# Nanobody substitutions at a strand and helix site on an SRPBCC protein

The site on this SRPBCC domain-containing protein from *Saccharopolyspora* poses a mixed chemical problem. A strand lies beside a helical region, and both place charged groups, mostly acidic, among small and aliphatic side chains. A binder has to cover nonpolar surface while accommodating polar groups that would otherwise face water.

Target sequence: MTVLDVVTDAEELTVTVTAEFAAPVQRVWQVWADRRELARWWGPPDGSTTFEQHDFRPGGQARYRTTRPDGSESRGWWQISAIDEPHRLEFEDGVTVENGVRATCFGVTHVRITLEPAEGRTRMVLLSSFSSVDQLDQMVSAGVAEGLRRKVERIEAVLPA

Starting nanobody (VHH) sequence: QVQLQESGGGLVMTGGSLRLSCAVSGRTFSLYDMAWFRQAPGKEREFVSGMGSYDDRTYSADSVKDRFTISRDKTKNTVYLQMNSLKPEDTAVYYCAASKRLLKTIEEYIRNMDYWGQGTQVTVSS

All structures and outcomes are computed, and none has been checked by experiment. Numbering runs sequentially along each chain, not by an antibody scheme. Each round compares a substitution with the baseline, the best design so far.

## 1. Y54F

Y54F, in CDR2, scores below the baseline. Both rings lie against target S141, G143 and E146, but binder L102 loses its contact with target A145. The tyrosine hydroxyl appears useful, although no hydrogen bond accounts for it. Y54 stays.

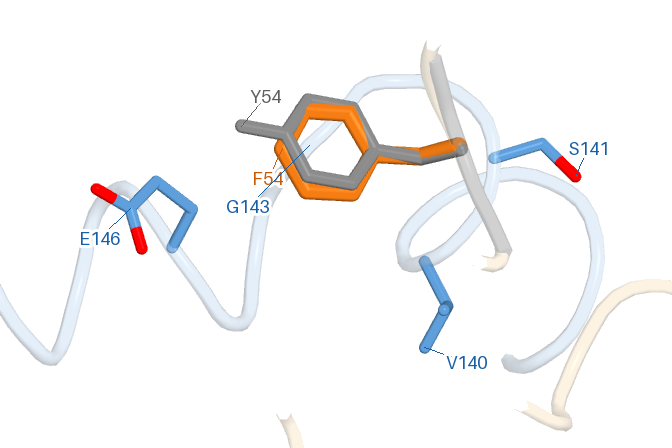
Y54F near target V140, S141, G143 and E146, with the old side chain in gray, the new one in orange and target residues in blue. Only one of the repeated predictions is pictured each time, with dashes for its possible hydrogen bonds; the discussion ignores those that don't recur across predictions.

## 2. E108Q

With E108Q in CDR3, predicted affinity increases. Neither glutamate nor glutamine touches the target consistently, so contacts do not explain the gain. Removing a negative charge may ease long-range repulsion from the acidic site. E108Q enters the baseline.

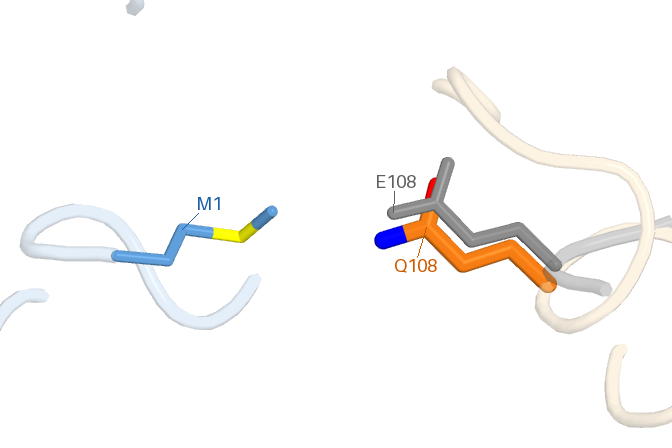
E108Q, shown with target M1.

## 3. F29L

F29L, in CDR1, gives a better predicted binder. Neither side chain makes a lasting target contact, but the surroundings change. Binder R27 trades its salt bridge with target D134 for contact with target A10. Binder S30 loses its hydrogen bond to target D137, and binder Y54 leaves target S141.

The smaller residue may let CDR1 settle differently, though these changes do not clearly explain the improvement. The baseline now carries F29L and E108Q.

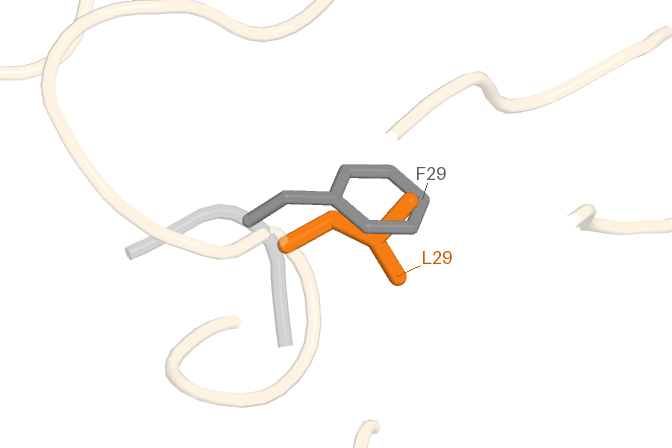
F29L, with no target residue near enough to be drawn.

## 4. Y54F

Y54F, made on the updated baseline, again scores below it. Tyrosine here meets target A142, G143 and E146, whereas phenylalanine lacks the A142 contact. A loss in both backgrounds suggests that the hydroxyl helps seat the ring on this partly polar surface. Tyrosine is retained.

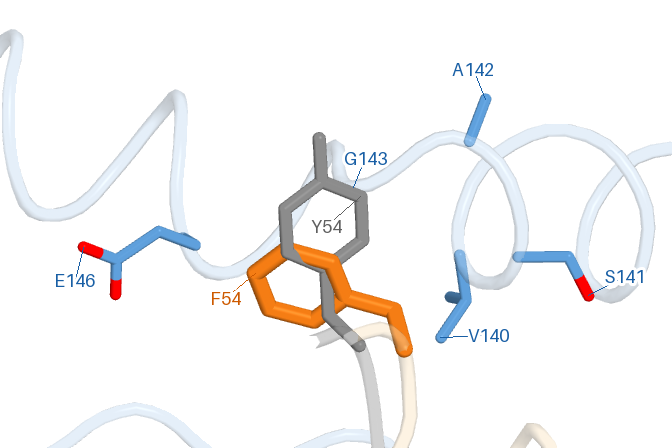
Y54F beside target V140, S141, A142, G143 and E146.

## 5. R111T

R111T, in CDR3, leaves predicted affinity about the same. Neither residue engages the target steadily, which is consistent with tolerance for a shorter, neutral side chain. The baseline keeps R111.

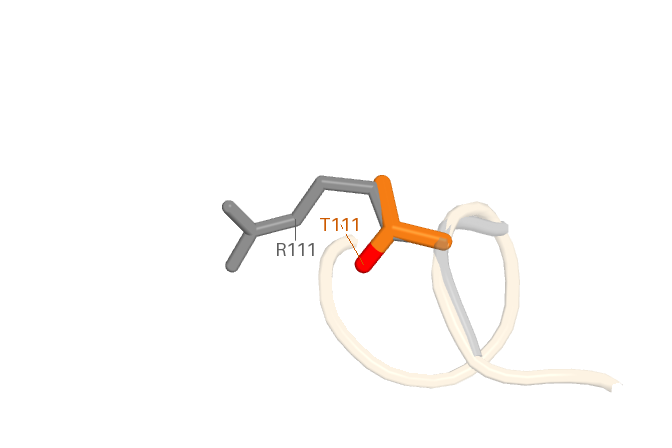
R111T, with no target residue within drawing range.

## 6. L31W

Predicted affinity decreases with L31W in CDR1. Leucine rests against target V140. Tryptophan also reaches target T8, A10, L136 and D137, and forms a hydrogen bond to D137, but binder Y54 loses contact with target E146.

The bulky indole may gain its contacts at the expense of the neighboring loop's fit, so a broader footprint need not be an improvement. L31 is kept.

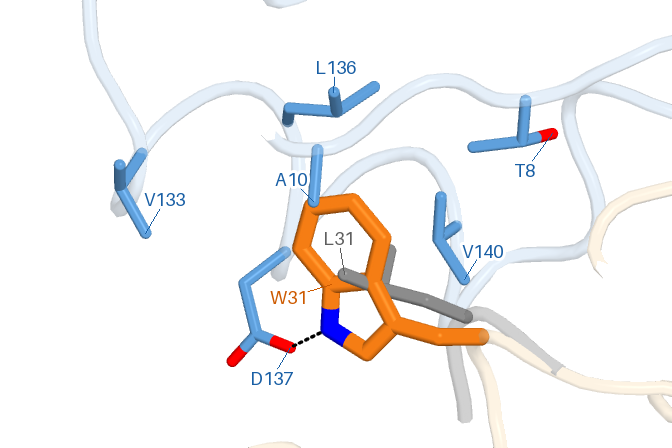
L31W among target T8, A10, V133, L136, D137 and V140.

## 7. L102Y

L102Y, in CDR3, scores far below the baseline. Leucine forms a backbone-to-backbone hydrogen bond with target V6 and nestles against target V6, A145 and R149, spanning strand and helix.

The variant cannot be placed reliably on the target, so its contacts are unknown. A rigid phenol ring may be too large for this space. The substitution is discarded.

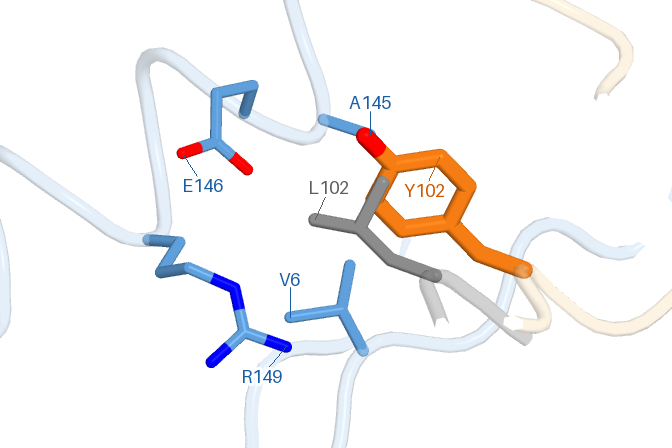
L102Y with target V6, A145, E146 and R149.

## 8. K100H

K100H, in CDR3, makes a much poorer predicted binder. Lysine lies along target V7 and T8, pairs its backbone with that of T8, and forms a salt bridge with target D9. Histidine preserves only the backbone hydrogen bond.

Being shorter and mostly neutral, histidine probably cannot replace either the aliphatic stem or the charged tip of lysine. K100 remains.

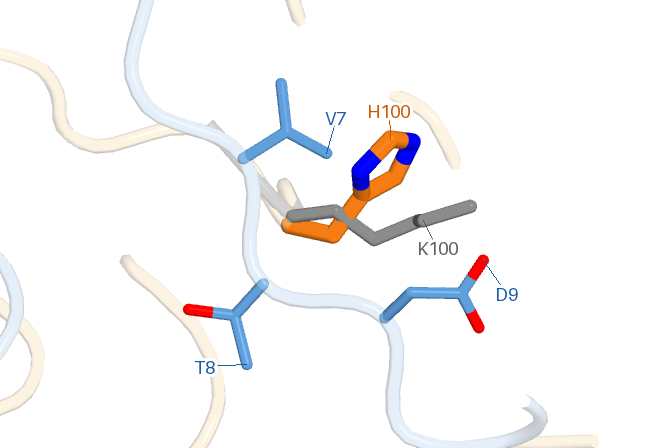
K100H alongside target V7, T8 and D9.

## 9. L102M

L102M scores about level with the baseline. Methionine preserves the backbone hydrogen bond to target V6 and the contacts with V6 and A145, while touching target E146 in place of R149. Binder K100 loses contact with target V7.

A flexible, nonpolar side chain of similar size seems an adequate stand-in for leucine. It offers no clear gain, so L102 stays.

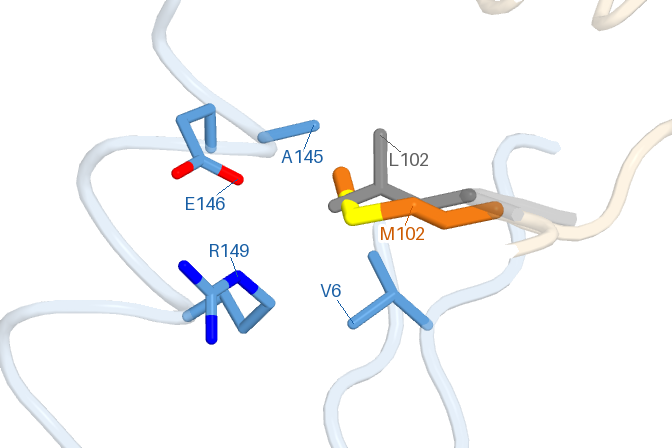
L102M next to target V6, A145, E146 and R149.

## 10. R101E

Predicted affinity decreases sharply with R101E in CDR3. Arginine forms a salt bridge with target D5 and leans on target V7, whereas the variant has no dependable modelled placement.

Charge reversal would put a carboxylate near target D5, plausibly turning attraction into repulsion. R101 is retained.

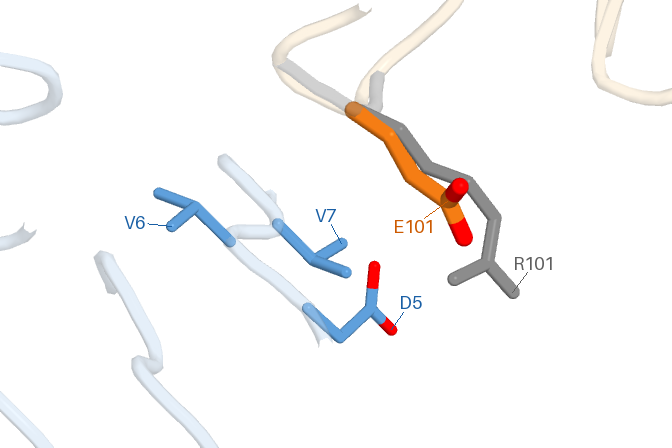
R101E near target D5, V6 and V7, with the variant laid onto the earlier design's pose.

## 11. K100Y

The K100Y variant is a far poorer predicted binder. Its position on the target is too uncertain to assign contacts. Tyrosine cannot reproduce lysine's salt bridge with target D9, and together with K100H this suggests a need for a long, flexible cation. The baseline is unchanged.

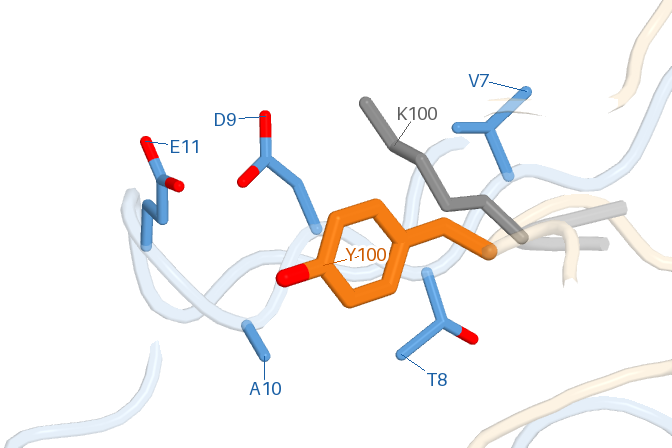
K100Y with target V7, T8, D9, A10 and E11.

## 12. L102K

L102K scores below the baseline. The binder shifts, and the residue leaves target V6, A145 and R149. Lysine instead contacts target T8, L136 and V140, with a backbone hydrogen bond to T8 and a salt bridge to target D137.

Binder L31 moves from target V140 to V133, and binder Y32 gains a hydrogen bond to target E11. Binder R27 and Y54 lose target A10 and E146, respectively. A charge probably fits poorly in leucine's niche beside target R149, and the new arrangement seems to compensate only partly. L102 is kept.

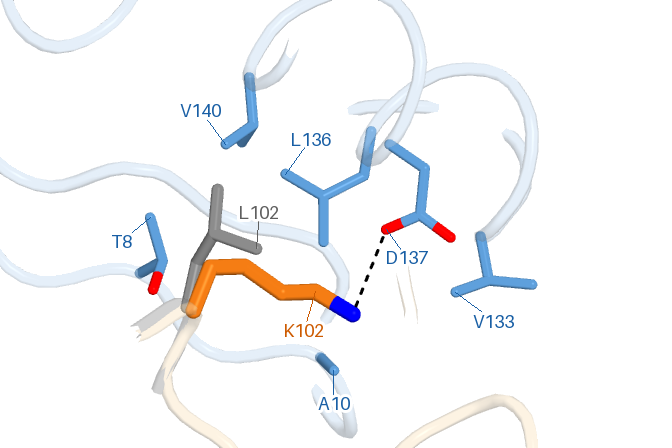
L102K among target T8, A10, V133, L136, D137 and V140, with the old binder laid onto the new pose.

## 13. R101L

With R101L, predicted affinity decreases greatly. The salt bridge to target D5 and the contact with V7 disappear, and leucine meets target D9 as the binder moves. Binder L31, Y32 and Y54 now engage target V133, E11 and D137, respectively, while binder R27, L31 and Y54 give up target A10, V140 and E146.

Since a neutral replacement also fares badly, repulsion alone is unlikely to explain R101E. The pairing with target D5 probably helps hold the loop in register. R101 stays.

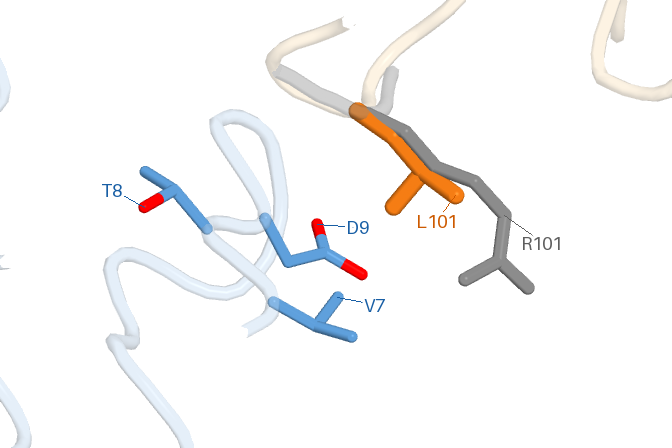
R101L near target V7, T8 and D9, with the old binder superimposed on the new pose.

## 14. L31T

L31T yields a poorer predicted binder. Where leucine sits against target V140, threonine only grazes target T8, A10, D137 and V140. It is probably too short and polar to cover this patch, just as tryptophan appears too bulky. The substitution is not carried forward.

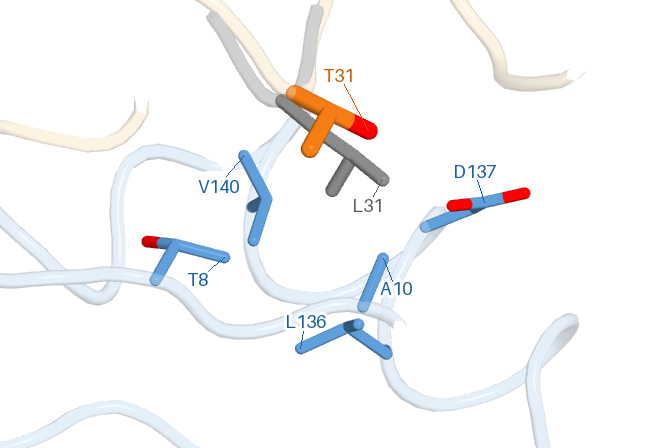
L31T facing target T8, A10, L136, D137 and V140.

## 15. L31R

L31R scores far below the baseline. The contact with target V140 is lost as the binder repositions, and arginine touches target V133 and hydrogen bonds to the backbone of target A10. Binder Y32 and Y54 gain hydrogen bonds to target E11 and D137, but binder R27, Y54 and K100 lose target A10, E146 and V7, respectively.

All the replacements tried here point to a preference for a medium-sized nonpolar side chain. L31 remains.

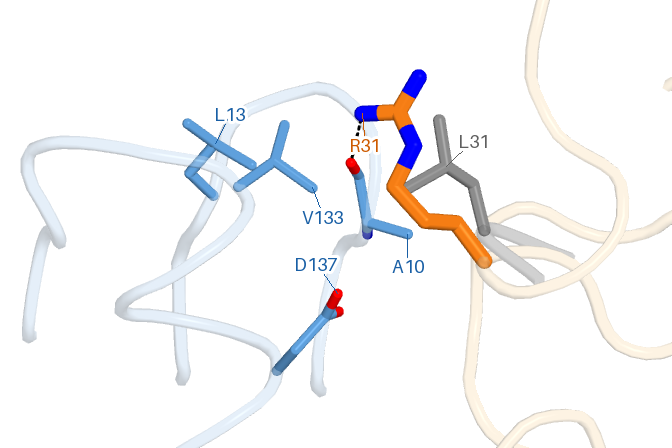
L31R with target A10, L13, V133 and D137, the old binder overlaid on the new pose.

## 16. L102T

L102T is a much poorer predicted binder than the baseline. Threonine retains the backbone hydrogen bond and contact with target V6 but no longer reaches target A145 or R149.

Backbone pairing thus seems insufficient without a side chain that spans to the helix, as leucine and methionine do. Leucine is retained.

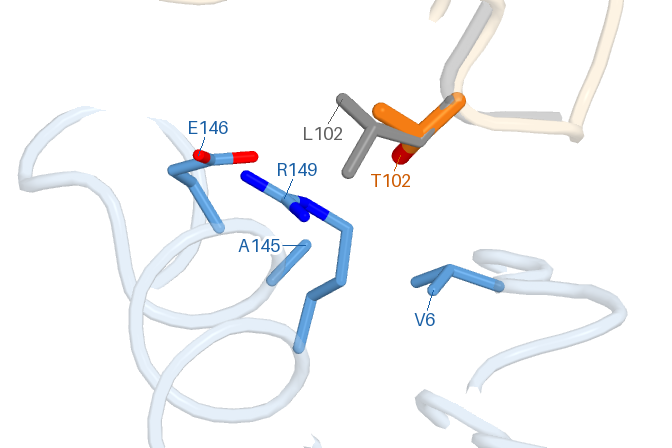
L102T beside target V6, A145, E146 and R149.

## Final design and site preferences

The best design carries F29L and E108Q. It scores above the starting nanobody, and its interface is predicted with moderate confidence.

Final sequence: QVQLQESGGGLVMTGGSLRLSCAVSGRTLSLYDMAWFRQAPGKEREFVSGMGSYDDRTYSADSVKDRFTISRDKTKNTVYLQMNSLKPEDTAVYYCAASKRLLKTIEQYIRNMDYWGQGTQVTVSS

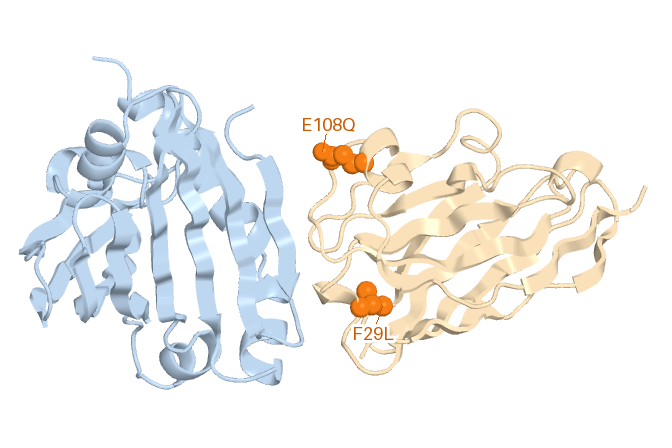
The final complex, with the target in pale blue, the binder in pale orange and the side chains changed by F29L and E108Q as orange spheres.

The predictions favor a CDR3 that pairs with the target strand, through backbone hydrogen bonds from binder K100 to target T8 and from binder L102 to target V6. They favor long, positive side chains at binder positions 100 and 101, opposite target D9 and D5, and leucine or methionine at position 102 to bridge strand and helix. Binder K104 adds a salt bridge to target E146, but it also lies near the like-charged target R149, and its contribution is untested.

Against the helical region, the preferred binder residues are leucine at position 31, on target V140, and tyrosine over phenylalanine at position 54. Both gains arise at positions without steady target contact, so such positions merit exploration while the contact residues are preserved. The predictions disfavor removing the positive charges that face the strand, and placing aromatic, charged or short polar side chains at binder positions 31 and 102.